Biochemist: What are we starting from?

Structural biologist: A 72-residue helical minibinder against the bacterial antitoxin HigA. All structures and binding outcomes here are computed, not measured.

Biochemist: The target sequence is: MKQVKHISPIRSERDYENALREIDELIDSKPGTPGFDRLEVLSILTEAWEEQYHPIYTGDIDPVDVIRFWLEQNNLTRKDLEPYIGSRAKVSEVLSGKRPLSMLMIRKLVGAGIPADLLIKPILLDKAA

The starting binder is: MSRLLQKLKAVVLISSFFSDNPPSEELFEKAKEGLEIYAEINDPEEAEILEKRLERKHLRQVIIEEKEKELQ

Modelled complex:
């Protein structure tokens, strides 16, 4: 190739959409070619944009239901929550909705593999919403 | 299964894959299952967009593994 195209940051939704189209054109590129290297770079840039501007919406899902689902998927019981939440009484109160999750509890649960976005609801400000 | 429980299952499975680093093949397959549910109960067009995003994240892991082989 006589001239190498430069990669620039994605600064707009239009840039993002252009990057996605270029990925589709390059999807069959072979390893060791400039096209494959470009595919890798575009994949990194578009993923970063998606994480920032296209999060999966979870605002109507109750974190307690997420915890119950996580226990079921991992074949765990309420006793297995004690390292993350505290005493048997605290676990019962959290699961019944009588006790909110503390930031310490959330941090421990995230460390166990529960996505933070499912445990932390965003606070909507009048201008930031 | 109620629509709320189906939505919970779909969102948790999809979100778990996108939060996984490096993404595992087990979570990739589970996220695809979640997208089928999402398409049925909510928005098939959005599910298709999310499926393409999921495939790109998986592709990125394949690219990383290919580069590790080149460094040997």
């Amino acid at each position: 190739m006589k001239q190498v195209k430069h990669i620039s940051p994605i600064r707009s939704e239009r840039d993002y959409e252009n990057a996605l189209r270029e990925i589709d054109e390059l999807i069959d590129s072979k390893p060791g070619t400039p096209g494959f290297d470009r595919l890798e770079v575009l994949s990194i840039l578009t993923e970063a944009w998606e994480e920032q501007y296209h999060p999966i919406y979870t605002g109507d899902i109750d974190p307690v239901d997420v915890i119950r689902f996580w226990l079921e998927q991992n074949n765990l019981t309420r006793k297995d929550l004690e390292p993350y939440i505290g005493s048997r009484a605290k676990v019962s109160e959290v699961l019944s909705g009588k006790r909110p999750l503390s930031m310490l509890m959330i941090r421990k649960l995230v460390g166990a593999g529960i996505p933070a976005d499912l445990l932390i609801k965003p606070i909507l400000l009048d201008k930031a919403a | 299964m109620s629509r709320l429980l189906q939505k919970l299952k779909a969102v948790v499975l999809i979100s778990s894959f996108f939060s996984d680093n490096p993404p595992s093949e087990e979570l990739f397959e589970k996220a695809k299952e979640g997208l089928e549910i999402y398409a049925e109960i909510n928005d098939p067009e959005e599910a298709e967009i999310l499926e393409k995003r999921l495939e790109r994240k998986h592709l990125r892991q394949v690219i990383i593994e290919e580069k590790e082989k080149e460094l040997q």

How does it sit?

Structural biologist: Binder helix 1 lays L8, V11, V12 and S15 across a hydrophobic target surface formed by I61, V66, F69, P115 and L118. Helix 3 runs along the target's I23, I27 and L39, forming salt bridges with its E40, E47 and E50.

Biochemist: The first trial makes K30->S and R56->Y in the binder. What do the old residues touch?

Structural biologist: K30 grazes target Q73; R56 lies against target L20 and I23 and pairs with E50. Predicted affinity decreases, and no reliable pose emerges. A rigid ring may suit arginine's site poorly, but either edit could be responsible.

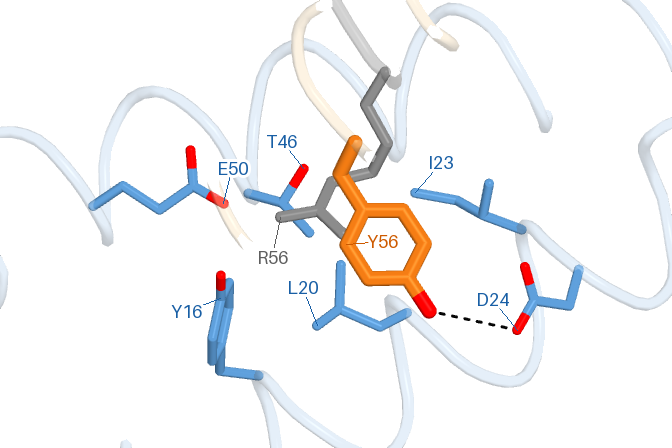
R56->Y near target L20, I23 and E50, with the old side chain gray, the new one orange and target residues blue. Here and below, any dashes link polar atoms that lie close in one sampled model; only those that persist from model to model count as bonds in the text.

Biochemist: What about R53->F with E66->N?

Structural biologist: R53 forms a salt bridge with target E50 and hydrogen-bonds to the H54 backbone; E66 rests on target P31. The modelled interaction gets much weaker, with no dependable placement. Phenylalanine can make neither of arginine's polar bonds, a plausible cause.

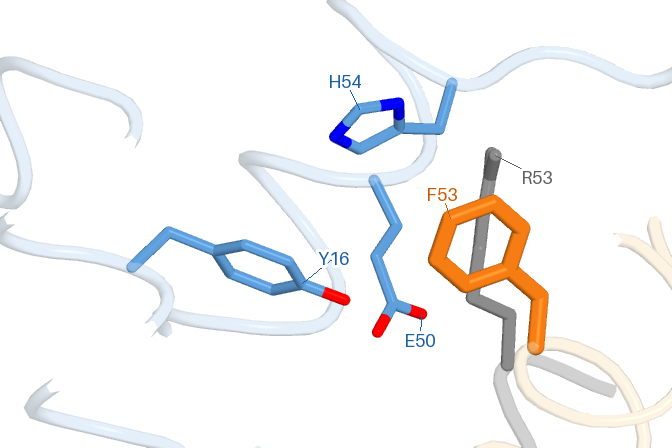
R53->F beside target Y16, E50 and H54.

Biochemist: And L13->D with K67->A?

Structural biologist: L13 brushes target F69 and Q73, while K67 pairs with target E40. Predicted affinity is essentially unchanged, so the starting design remains the incumbent. Neither replacement keeps a lasting contact, suggesting that this salt bridge is dispensable.

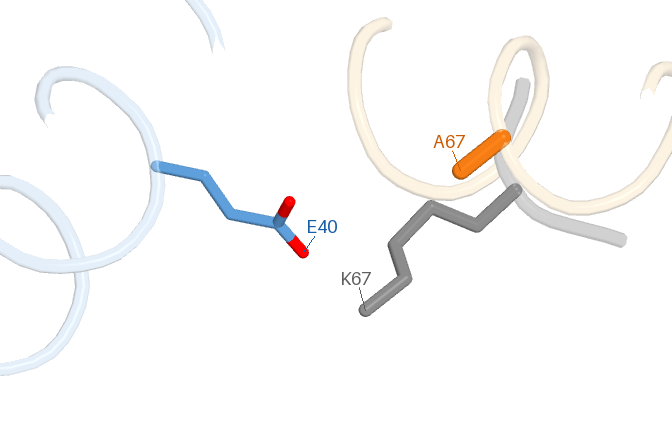
K67->A beside target E40.

Biochemist: What happens with L4->Y and N42->Y?

Structural biologist: Neither original residue consistently reaches the target. Predicted affinity increases, and this becomes the incumbent. Y4 packs against target I61 and D65, hydrogen-bonding to D65 and the D62 backbone. Y42 meets target Y57 and hydrogen-bonds to D60. Tyrosine probably suits this acidic, partly hydrophobic patch by offering both a ring and a hydroxyl.

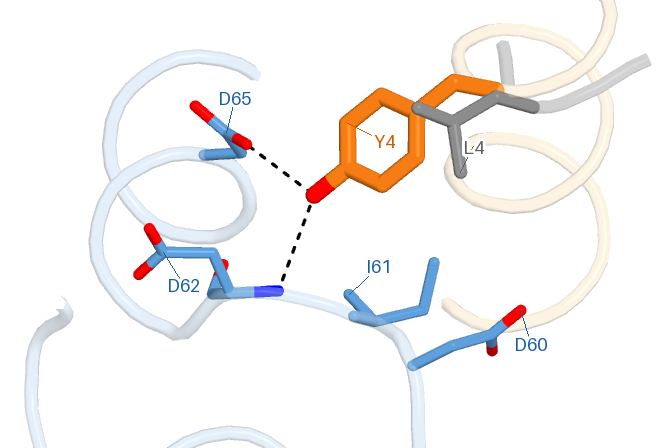
L4->Y among target D60, I61, D62 and D65.

Biochemist: Now L8->F with L59->Y?

Structural biologist: L8 nestles among target I61, D65, V66 and F69; L59 touches target I27. The pair is computed to be strongly unfavorable. Both rings keep those partners, but binder V12 loses target V66, and binder I63 loses L39 and E40. Extra bulk may prop the surfaces apart.

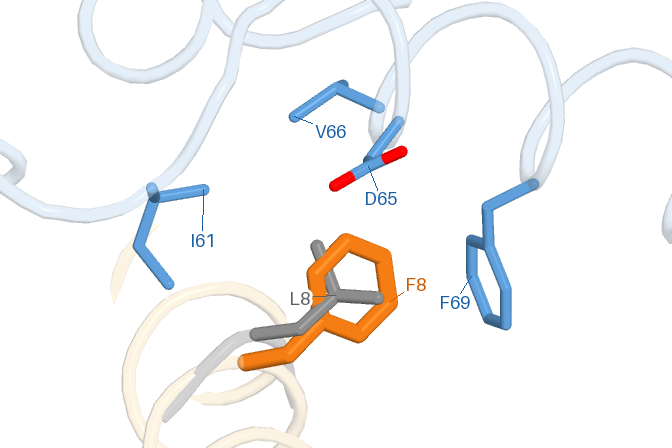
L8->F among target I61, D65, V66 and F69.

Biochemist: Suppose L8->F comes with I63->V.

Structural biologist: L8 sits as before, and I63 contacts target F36, L39 and E40. Predicted affinity drops sharply. F8 loses target V66 and F69, and V63 retains only F36. Neighboring helix 1 contacts slip too, consistent with a poorly fitting ring.

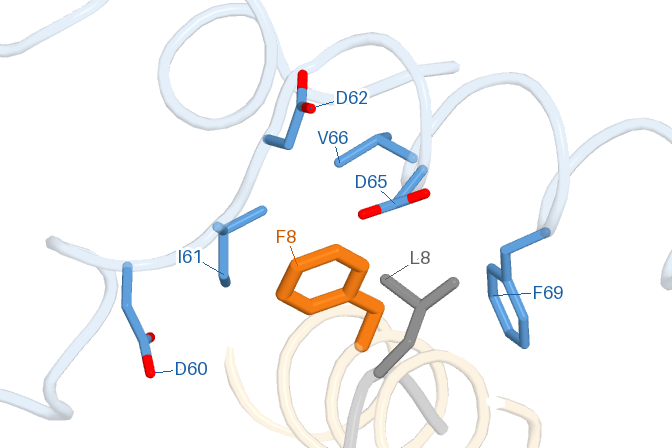
L8->F near target I61, D65, V66 and F69.

Biochemist: How about L8->R with N21->I?

Structural biologist: L8 occupies its hydrophobic site; N21, in a loop, has no regular partner. The modelled interaction becomes far weaker. The binder shifts, R8 pairs with target D65, and I21 reaches target P115, while binder Y4 loses its hydrogen bonds. A salt bridge apparently cannot replace leucine's packing.

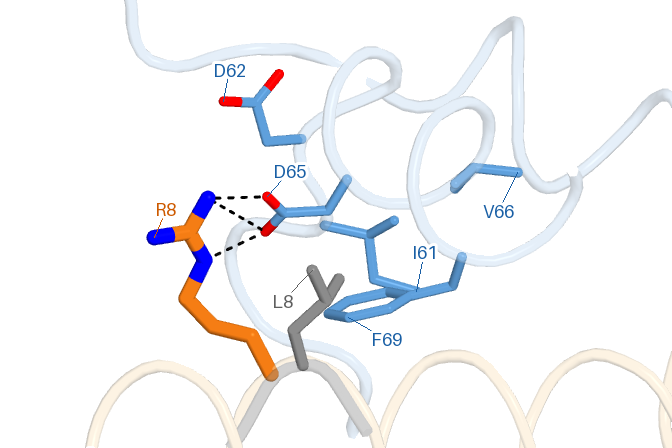
R at the site of L8->R, near target I61, D65 and V66.

Biochemist: And L8->F with S19->M?

Structural biologist: Alongside L8's usual contacts, S19 touches target P115. These edits are expected to reduce affinity greatly, and the pose becomes uncertain. L8 never changes alone, but the shared pattern suggests its site prefers a compact aliphatic side chain.

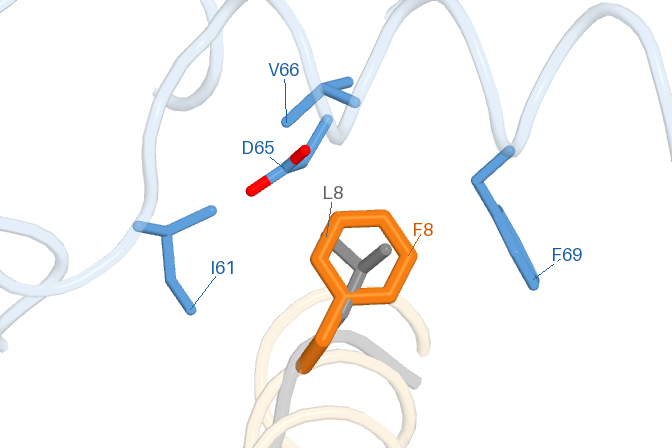
L8->F with target I61, D65, V66 and F69.

Biochemist: What of S16->Q with L50->F?

Structural biologist: S16 skims target P115, and L50 leans on target I56. The modelled interaction gets stronger, making this the incumbent. Q16 packs against P115 and hydrogen-bonds to target Q73; F50 covers both P55 and I56. Longer reach and a broader hydrophobic face may each help.

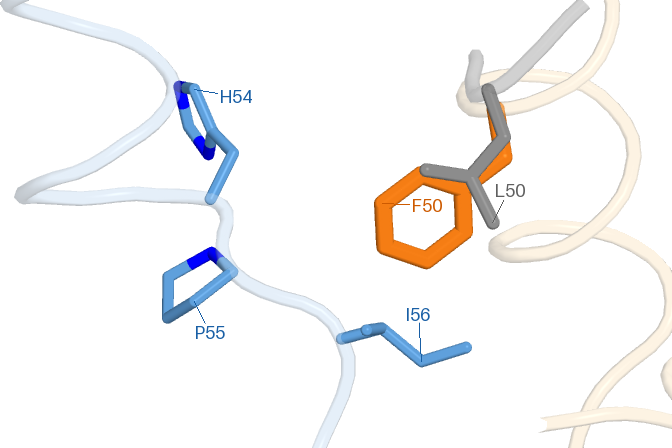
L50->F beside target H54, P55 and I56.

Biochemist: Then Y42->E with I63->K?

Structural biologist: In the incumbent, Y42 only grazes target D60, and I63 rests on target I27. The edits are expected to enhance affinity, and both carry forward. E42 makes no persistent contact. K63 keeps the I27 packing and hydrogen-bonds to its backbone, so lysine's hydrocarbon stem and amine tip may both be useful.

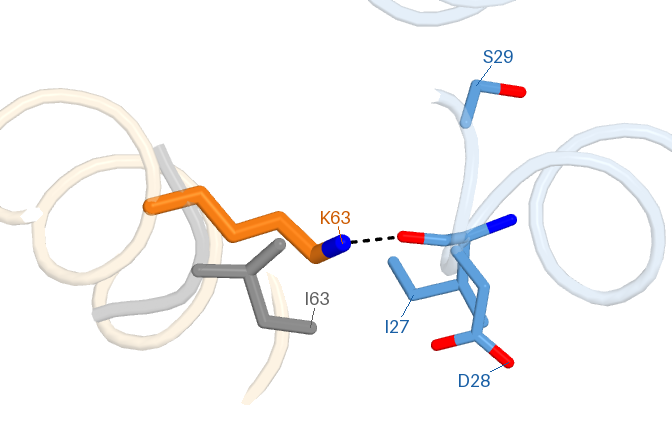
I63->K beside target I27, D28 and S29.

Biochemist: What does L13->H with S15->A do?

Structural biologist: L13 contacts target F69; S15 sits against target P115 and L118. Predicted affinity falls steeply. A15 keeps its partners, but H13 disengages, the pose moves, and binder Q16 loses its bond to Q73. An earlier design tolerates aspartate at 13, so the cause is unclear.

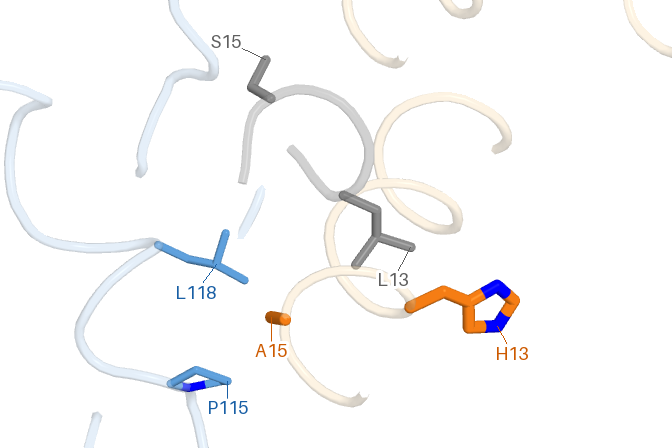
S15->A and L13->H with target P115 and L118, the old binder laid onto the new pose.

Biochemist: Consider V12->F with R60->I.

Structural biologist: V12 touches target V66, F69 and L118; R60 pairs with target E47. The pair is computed to be neutral, so the incumbent stays. F12 also reaches target W70, I114 and P115, and I60 finds target L39. Losing the salt bridge and binder Q16's bond to Q73 may offset that packing.

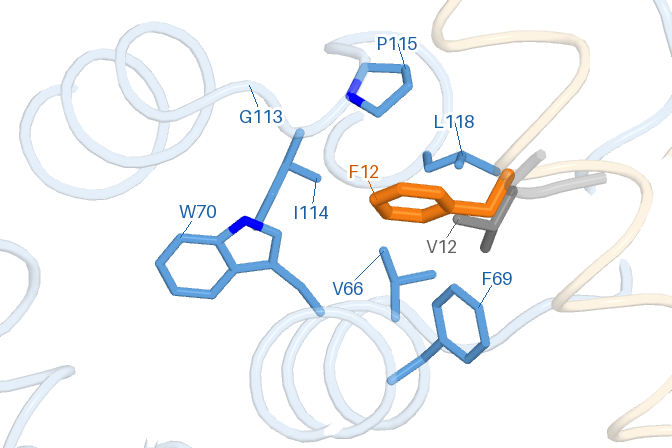
V12->F among target V66, F69, W70, P115 and L118.

Biochemist: And V12->F with L13->Y?

Structural biologist: Both old residues touch target F69, with V12 also on V66 and L118. Predicted affinity holds about level. Y13 stays on F69 and F12 extends to W70 and P115, but binder Q16 again loses Q73 and P115. The ring seems to trade contacts with its neighbor.

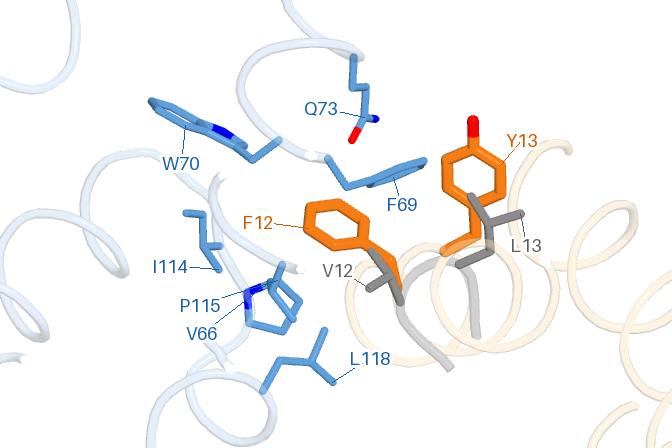
V12->F and L13->Y near target F69, W70, Q73 and P115.

Biochemist: What about I49->R with E70->M?

Structural biologist: Neither old residue has a stable target partner. The modelled interaction hardly changes. R49 stays unengaged, while M70 meets target P31, probably too peripheral a contact to matter.

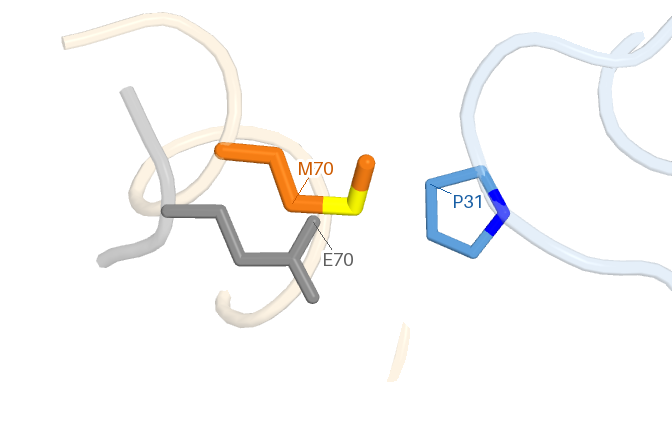
E70->M near target P31, the old binder laid onto the new pose.

Biochemist: How do K7->Y and K9->M fare?

Structural biologist: K7 forms a salt bridge with target D60, and K9 lies against target F69. Predicted affinity decreases greatly, leaving no trustworthy pose. Removing positive charges facing an acidic target is a plausible reason, though the edits cannot be separated.

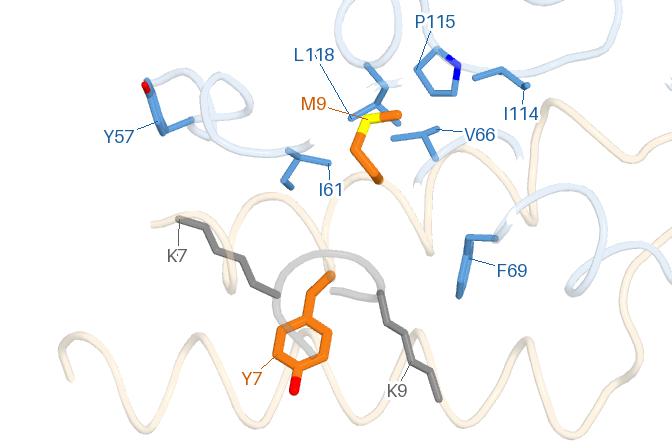
K9->M and K7->Y near target Y57, I61 and F69, the variant laid onto the earlier design's pose.

Biochemist: And I14->Y with R56->V?

Structural biologist: I14 touches target I56; R56 contacts target L20 and pairs with E50. Predicted affinity stays much the same. Y14 retains I56, V56 meets target I23, and binder K52 gains a salt bridge with target D24, perhaps compensating. R56's charge therefore looks replaceable.

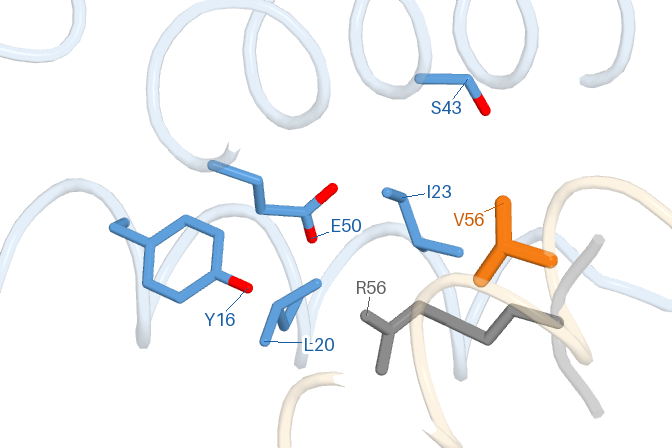
R56->V near target L20, I23 and E50.

Biochemist: What comes of Y4->S with V11->Y?

Structural biologist: Y4 packs and hydrogen-bonds along the target's I61, D62 and D65; V11 touches target I56. The combination is computed to be highly unfavorable. S4 preserves the hydrogen bonds without the packing. Y11 adds target T58 and L118, but binder V12 loses V66 and L118. The missing ring at 4 or crowding at 11 could explain it.

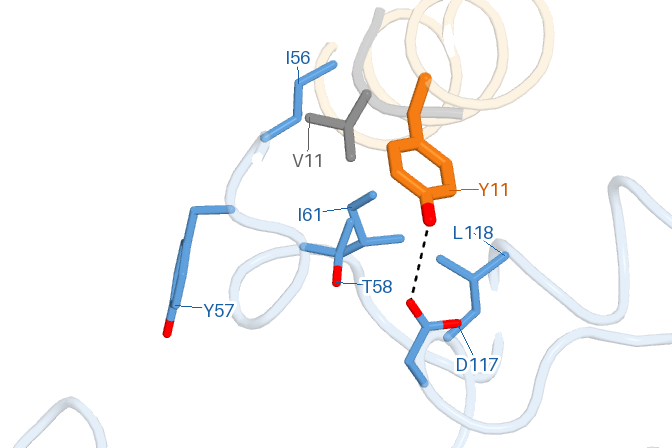
V11->Y near target I56, T58 and L118.

Biochemist: And K7->R with R60->Y?

Structural biologist: K7 pairs with target D60, and R60 with target E47. The modelled interaction is about as strong as before. R7 keeps its salt bridge and hydrogen-bonds to the target's Y57 backbone. Y60 rests on target L39 and S43, while binder K57 takes over E47, which may explain the tolerance.

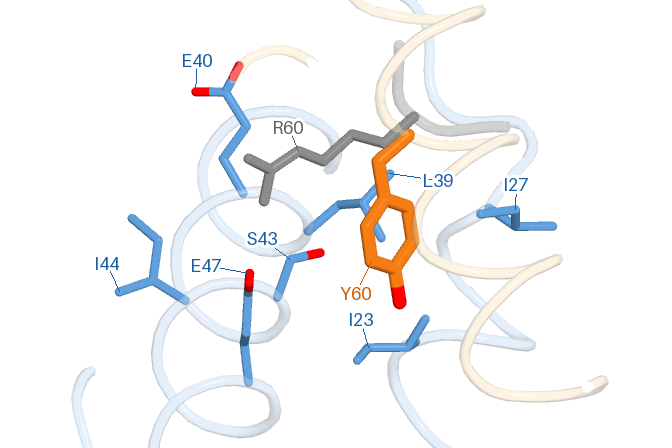
R60->Y near target L39, S43 and E47.

Biochemist: Which design is best overall?

Structural biologist: The incumbent carrying L4->Y, S16->Q, N42->E (by way of tyrosine), L50->F and I63->K. Its interface is confidently modelled, and its predicted affinity is far above the starting design's.

Its sequence is: MSRYLQKLKAVVLISQFFSDNPPSEELFEKAKEGLEIYAEIEDPEEAEIFEKRLERKHLRQVKIEEKEKELQ

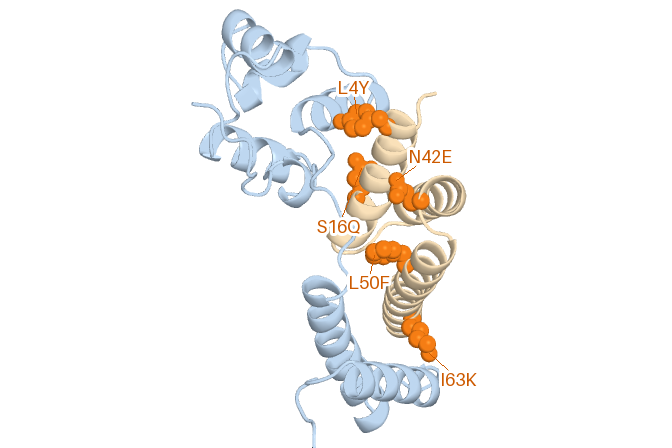
The final complex, target pale blue and binder pale orange, with side chains that differ from the start as orange spheres.

Biochemist: So what does this target want?

Structural biologist: Edits come in pairs, so single-position lessons are inferences. On binder helix 1, the predictions favor tyrosine at 4 against target I61 and D65, a positive charge at 7 for D60, leucine at 8, and a hydrophobic residue at 12 against V66, F69 and L118. They also favor keeping V11 and S15, with glutamine at 16 reaching target Q73.

On helix 3, they favor phenylalanine at 50 over target P55 and I56, arginine at 53 for E50, and lysine at 63 by I27. The salt bridges from binder positions 56, 60 and 67 look negotiable.

The predictions argue against a ring or charge at 8, removing both lysines at 7 and 9, and added bulk that gains contacts by displacing its neighbors.